A binder to this site on a bacterial DUF1080 domain-containing protein had to recognize a surface built almost entirely from loops. Prolines and other nonpolar groups lay among acidic and basic side chains and exposed backbone, so the chemical problem was to cover the greasy parts without depriving the polar ones of partners. All structures described here, and every gain, loss or lack of change, were estimated by computation rather than measured.

The target sequence was: MEVVPGTGDIWTRERFGDCQLHLEFACPAVVKGDSQGRGNSGVFLMGIYEIQVLDGYNNPTYADGITASLYGEYPPLVNACRKPGEWQAYDIIWTAPRFSGVTLVKPAFLTLFHNGVAVHNHVELMGPTGHRDVYPYKAHAPAGPLKLQDHGDLVRYRNIWYRPIKGYDEQ

The starting design, a 76-residue minibinder, was: SEKEEEEHNIKLLREMFSIAINFRRQELEKRKDKYSKKERKQKAKEEFKDFAERQLKRFKSKRIQSLGKEFYDSIQ

A model of the two together, with the target as the first chain:
Amino acid sequence: MEVVPGTGDIWTRERFGDCQLHLEFACPAVVKGDSQGRGNSGVFLMGIYEIQVLDGYNNPTYADGITASLYGEYPPLVNACRKPGEWQAYDIIWTAPRFSGVTLVKPAFLTLFHNGVAVHNHVELMGPTGHRDVYPYKAHAPAGPLKLQDHGDLVRYRNIWYRPIKGYDEQ
Amino acid sequence: SEKEEEEHNIKLLREMFSIAINFRRQELEKRKDKYSKKERKQKAKEEFKDFAERQLKRFKSKRIQSLGKEFYDSIQ
Repeated sequence: MEVVPGTGDIWTRERFGDCQLHLEFACPAVVKGDSQGRGNSGVFLMGIYEIQVLDGYNNPTYADGITASLYGEYPPLVNACRKPGEWQAYDIIWTAPRFSGVTLVKPAFLTLFHNGVAVHNHVELMGPTGHRDVYPYKAHAPAGPLKLQDHGDLVRYRNIWYRPIKGYDEQ
Repeated sequence: SEKEEEEHNIKLLREMFSIAINFRRQELEKRKDKYSKKERKQKAKEEFKDFAERQLKRFKSKRIQSLGKEFYDSIQ
């Protein structure tokens, strides 16, 4: 399924927890702007945990705000960006956080391959994204949608698919 | 326990700091044609300082802040 954001954020109808997620994106081929103003979007797991999408090819900016960063938290291990206009891929293993009532029992974890290069290896998230910051965890449902952010740049998406990852005791 | 959670958060901060300084060092190495070795080290230090300060103030614990600052100083 190809998604081409042009107006407002895009939300999946489907909701999921632990999953394998694949998506592809392309930043605008014509470069306008720099830093966070260049090909900016975002992939929000469960609508609130942001993996940055940015044209990060020869584009100096904050390490925790570059392409593939866990925004405001973890920079990627390396910058694996392709040139603007080229299709790029994220392959994700997502472990959603666990709550008992309002109490966090287990944090979220993420593994990310950017264009086949491991840039996050089972990293523990410290919470959902804020403005250049990370907020404490707030209890939420065990499943949530994928959100693709409209940040004003025409970032294209395609080949978005996921599959649930279940434990041995779950069918 | 509160003590176990505190030790865990310090460990995460050390991991985040190591990733951040190494990432920036890698990016500046790609720019050897633009910056001297001294300039690259200074730019990396300035950007890492901003990142580290933002991470440290997330925690109210004075112990986490103190140990995180000690580690920050040790990897400069």

The binder's first helix ran from H8 and L12, against target E124, through M16 and I19 to F23, which lay among target A63, I66, P75, P76, V78 and N79. Its second helix and the following loop faced target D64, G72, R132 and V134. Each variant was made from, and compared with, the best design so far, called the template. Edited positions always refer to the binder.

The first variant, M to D at position 16 with E to W at position 27, was expected to be a much weaker binder. M16 had rested against target E73, Y74 and M126, and E27 had hydrogen-bonded to target N79. The variant could not be placed reliably on the target. A carboxylate beside E73 may have been repelled, although the bulky tryptophan could also have contributed.

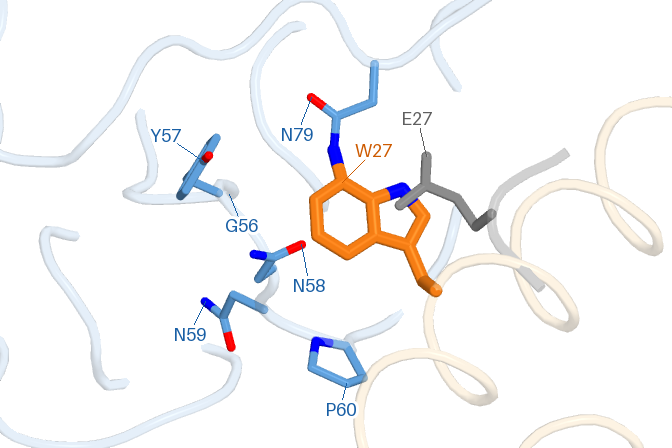
E to W at binder position 27 is shown near target P60 and N79, with the old side chain gray, the new one orange and target residues blue. Each close-up shows one of several predicted models, with close polar atoms joined by dashes; the text follows the consensus of the predictions, so the two can differ.

Changing F to N at position 23 and K to Y at position 30 was predicted to destabilize the complex severely. No dependable binding arrangement emerged. Since K30 had only grazed target N79, the likelier cause was the exchange of a broadly packed aromatic ring for a small polar amide.

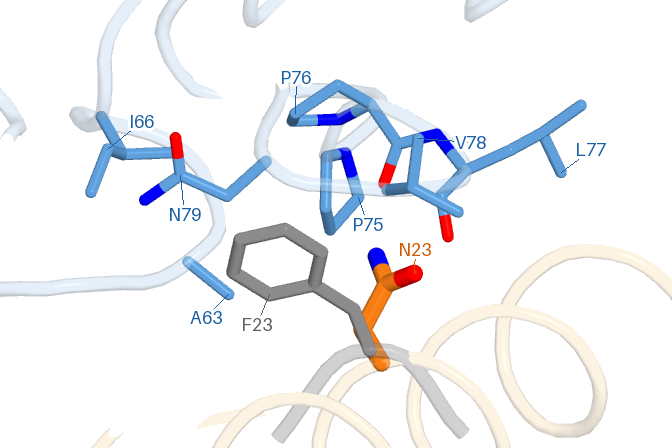
F to N at position 23, with the variant laid onto the template's pose, is shown among target A63, I66, P75 and P76.

The variant with F to E at position 23 and R to Q at position 58 was far inferior by the score. Its placement was also uncertain. Glutamate would have brought a charge into the largely nonpolar surroundings of F23, a costly place to shed water, while the edit at 58 shortened a side chain that had leaned on target V134.

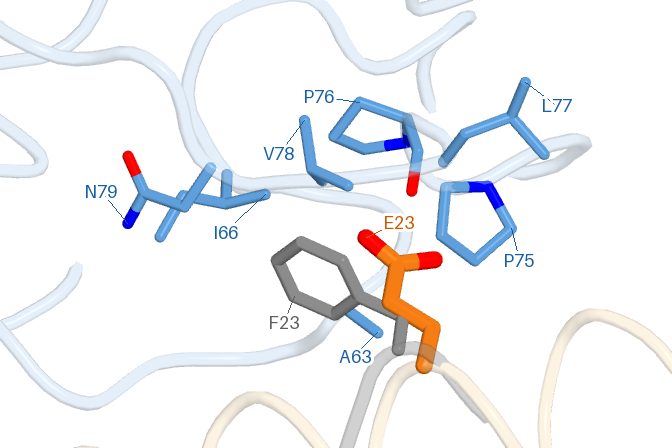
F to E at position 23, superimposed on the template's pose, is shown beside target I66, P75, P76 and V78.

With A to M at position 20 and R to L at position 58, the modelled interaction got weaker. M20 kept the alanine's contact with target P75 and reached A63, while L58 retained target V134 and added M126. These contacts did not explain the loss, but they showed that touching more of the target was no guarantee of improvement.

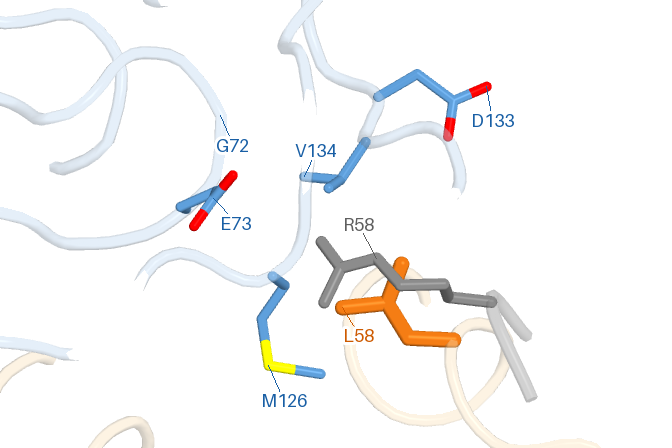
R to L at position 58 is shown near target M126 and V134.

M to L at position 16, together with A to L at position 44, was predicted to stabilize the complex. Where methionine had touched target E73, Y74 and M126, leucine settled on Y74, and binder A20 and F51 drew away from target P75. Position 44 had no lasting contact with the target before or after. The less flexible leucine may have suited the tyrosine ring, or L44 may have supported the binder's own fold; the two could not be separated. This variant became the template.

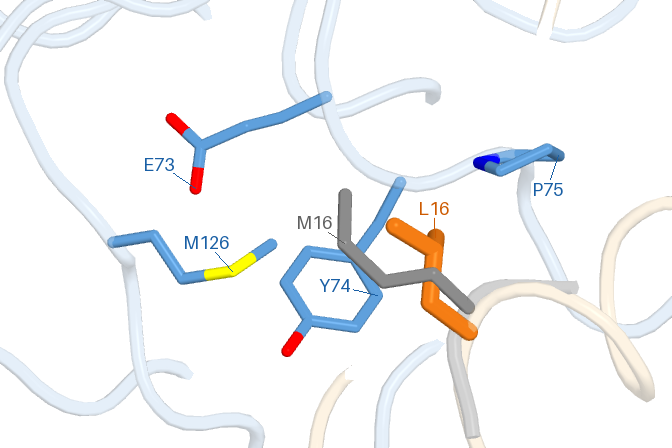
M to L at position 16 is shown with target E73, Y74, P75 and M126.

E to F at position 27 with R to I at position 58 was expected to hurt greatly. The edits removed the side chains that had met target N79 and V134, and no reliable pose remained. Both put hydrophobic groups in place of charged ones, possibly where solvent exposure favored polarity.

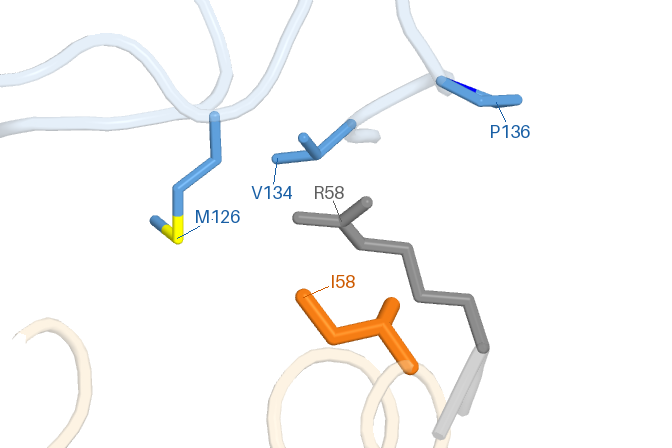
R to I at position 58, with the variant laid onto the template's pose, is shown near target M126, V134 and P136.

The variant carrying L to A at position 16 and K to I at position 30 was inferior by the score. Alanine still touched target Y74, but a methyl group presumably covered the ring less well. I30 lost the lysine's marginal contact with target N79. Binder A20 and F51 regained target P75, and binder R24 hydrogen-bonded to the backbone of target T61, without making up the difference.

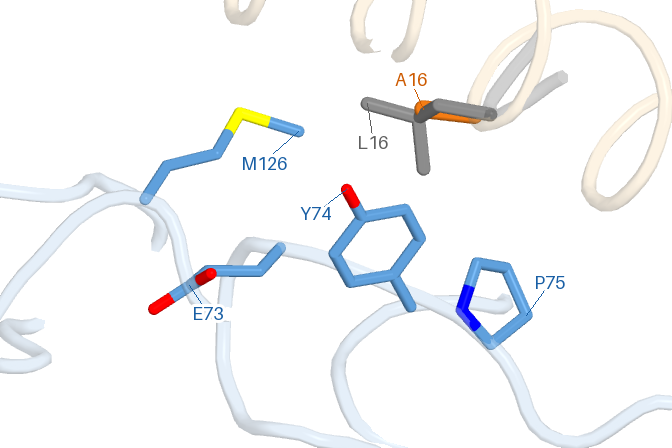
L to A at position 16 is shown beside target Y74 and M126.

After L to F at position 12 and R to Q at position 54, the modelled interaction got much weaker. Residue 12 moved from target E124 to Y74 and M126. R54 had formed a salt bridge with target D64 and a hydrogen bond to the backbone of R132, whereas glutamine merely brushed R132. The bridge from binder K57 to target D133 also disappeared, as did the packing of binder F23 on target P75. Lost charge pairing was a plausible cause, though the larger ring may have disturbed the helix's seating too.

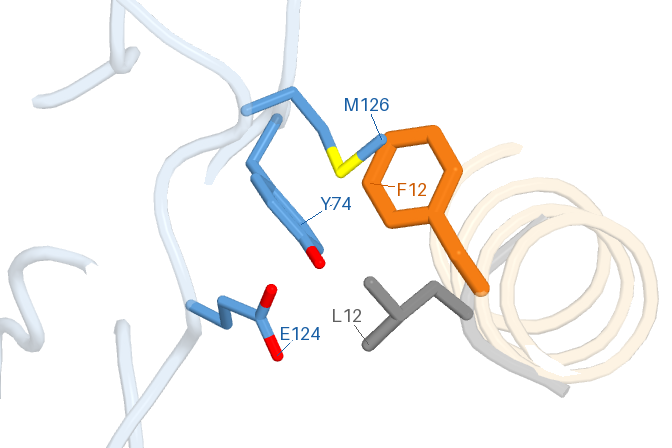
L to F at position 12 is shown with target Y74, E124 and M126.

Combining H to Q at position 8 with L to G at position 13 was predicted to destabilize the complex strongly. H8 had both packed against and hydrogen-bonded to target E124. Glutamine did neither consistently, and binder L12 lost that residue as well. L13 had scarcely reached target M126, but glycine, a poor helix former, may have loosened this end of the binder.

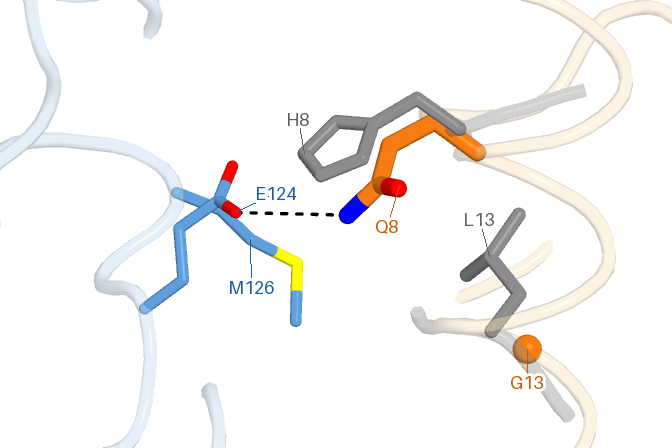
H to Q at position 8 and L to G at position 13 are shown near target E124 and M126.

A variant with F to S at position 23 and Q to S at position 55 was expected to be a far weaker binder. It had no trustworthy pose. Serine was probably too small either to fill the space of F23 or to reach the backbone of target G72, to which Q55 had hydrogen-bonded.

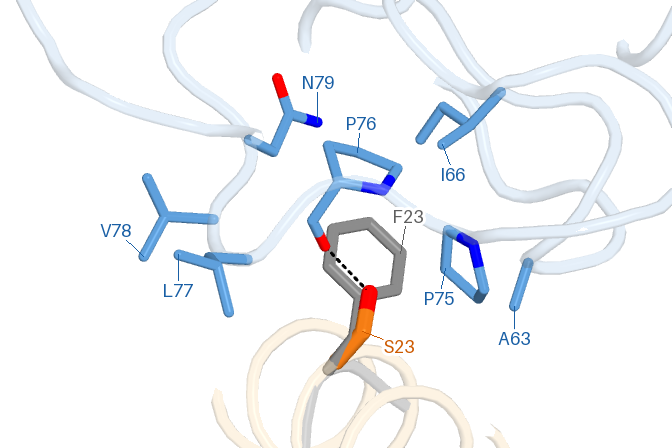
F to S at position 23 is shown among target A63, I66, P75, P76 and V78.

F to Y at position 23 with Q to K at position 55 was expected to help. Tyrosine preserved the phenylalanine's contacts. Lysine kept the hydrogen bond to the backbone of target G72, added another to that of R132, packed against D64 and V134, and formed a salt bridge with D64. Binder R54 switched its own bridge from target D64 to D133, while binder E27 let go of target N79. The richer polar network suggested that lysine supplied the gain, but neither edit was tested alone. Both were carried into the new template.

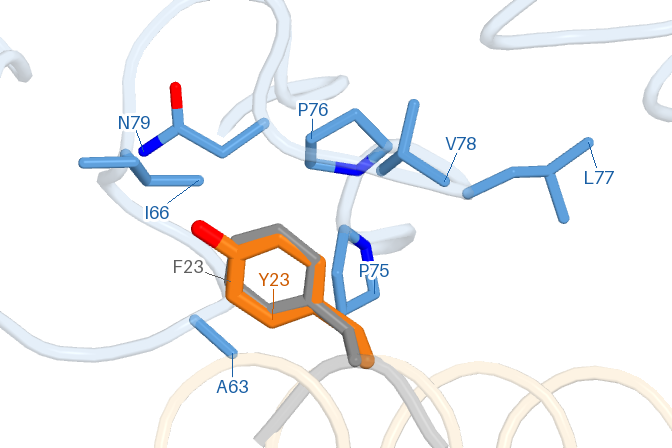
F to Y at position 23 is shown with target A63, I66, P75, P76, V78 and N79.

R to D at position 31 with F to L at position 51 left the predicted interaction essentially unchanged. R31 had only skimmed target P60, and aspartate made no persistent contact. F51 had packed on target D64 and P75, whereas leucine came only lightly against A63, D64 and R132. That packing seemed dispensable, perhaps because binder A20 now met P75. The template was retained.

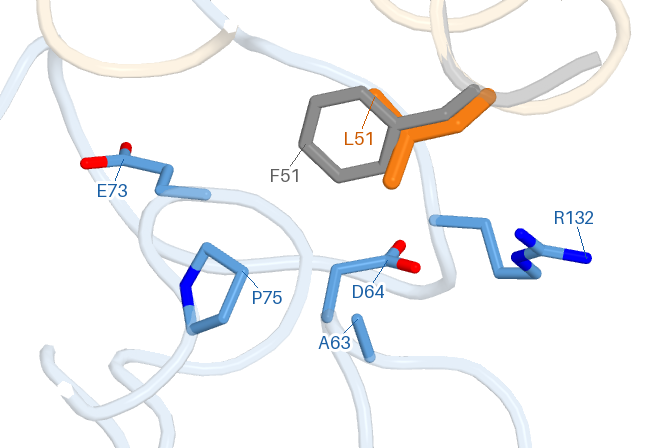
F to L at position 51 is shown near target A63, D64, P75 and R132.

The pairing of L to I at position 12 and K to S at position 55 was inferior by the score. Isoleucine kept target E124 and added M126. Serine, however, gave up the lysine's salt bridge and backbone hydrogen bonds, retaining only a faint touch on target V134. Binder R54 returned from target D133 to D64, apparently an incomplete substitute for a long cation at 55.

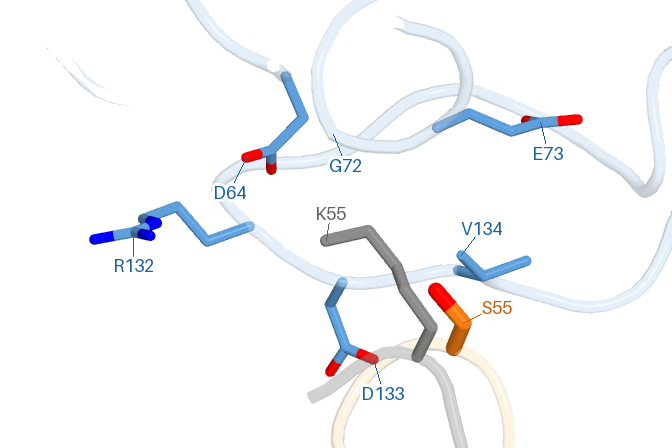
K to S at position 55 is shown with target D64, G72, R132 and V134.

With L to R at position 16 and I to F at position 19, the modelled interaction got far weaker. Arginine kept the leucine's contacts with target Y74 and M126 and added a salt bridge to E73 and hydrogen bonds to Y74 and the backbone of E73 and E124. F19 held target Y74 and L77 but lost the isoleucine's contact with P75, as did binder F51. The new bonds may not have repaid the cost of burying a charge, or the rigid ring may have fitted poorly.

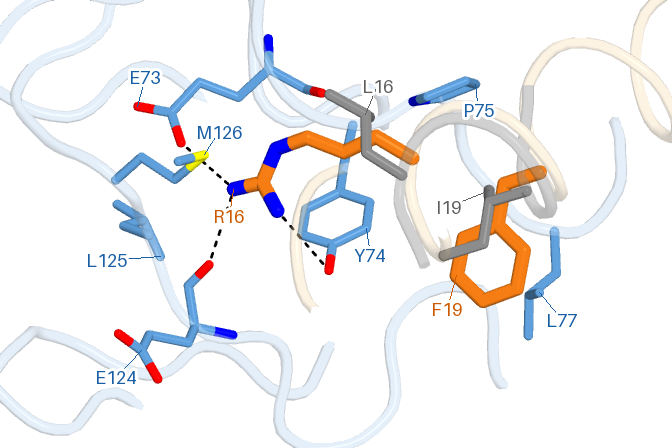
L to R at position 16 and I to F at position 19 are shown with target E73, Y74, P75, L77 and M126.

L to R at position 13 with R to H at position 54 was predicted to destabilize the complex greatly. The binder shifted on the target. R13, replacing a leucine that had hardly met target M126, paired with D133, while H54 lost the arginine's bridge to D133 and hydrogen-bonded to target H131. Binder H8 and L12 both left target E124. Moving the positive charge may have drawn the binder into a poorer position.

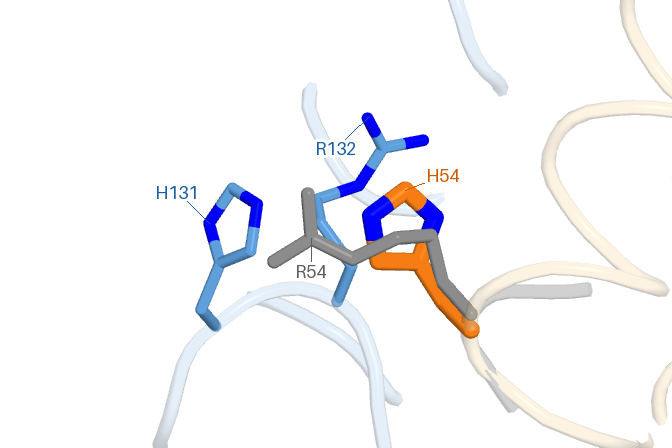
R to H at position 54, with the old binder laid onto the new pose, is shown beside target H131 and R132.

The best design overall therefore carried M to L at position 16, F to Y at position 23, A to L at position 44 and Q to K at position 55. It had a confidently modelled interface and was expected to be a much stronger binder than the starting design.

Its sequence was: SEKEEEEHNIKLLRELFSIAINYRRQELEKRKDKYSKKERKQKLKEEFKDFAERKLKRFKSKRIQSLGKEFYDSIQ

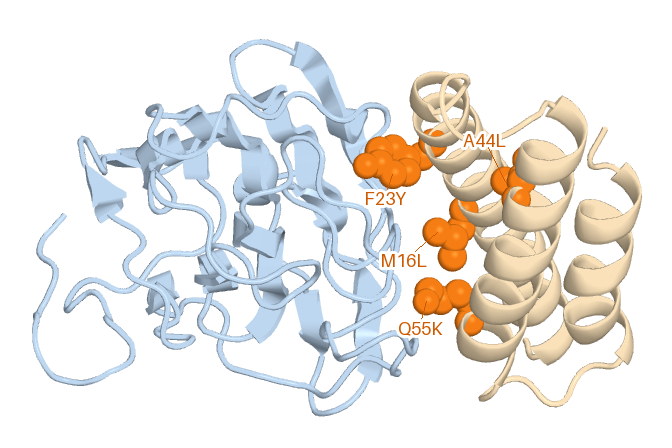
The final complex is shown with the target pale blue, the binder pale orange and the side chains that differ from the start as orange spheres.

The predictions favored a binder with a nonpolar first helix face and a cationic second helix. On the first, they favored an aromatic ring at 23 against the target's P75 and P76 region, medium aliphatic side chains at 16 and 19 over target Y74, and histidine at 8 with leucine at 12 against target E124. On the second, they favored lysine at 55 reaching target D64 and nearby backbone carbonyls, with arginine at 54 beside the target's aspartates, while position 51 appeared to tolerate leucine. Because edits came in pairs, these preferences remained inferences. The choices to avoid were small polar or acidic residues at 23, charge or a very small side chain at 16, aromatics at 27, glycine within the first helix, and loss of the long cations at 54, 55 and 58.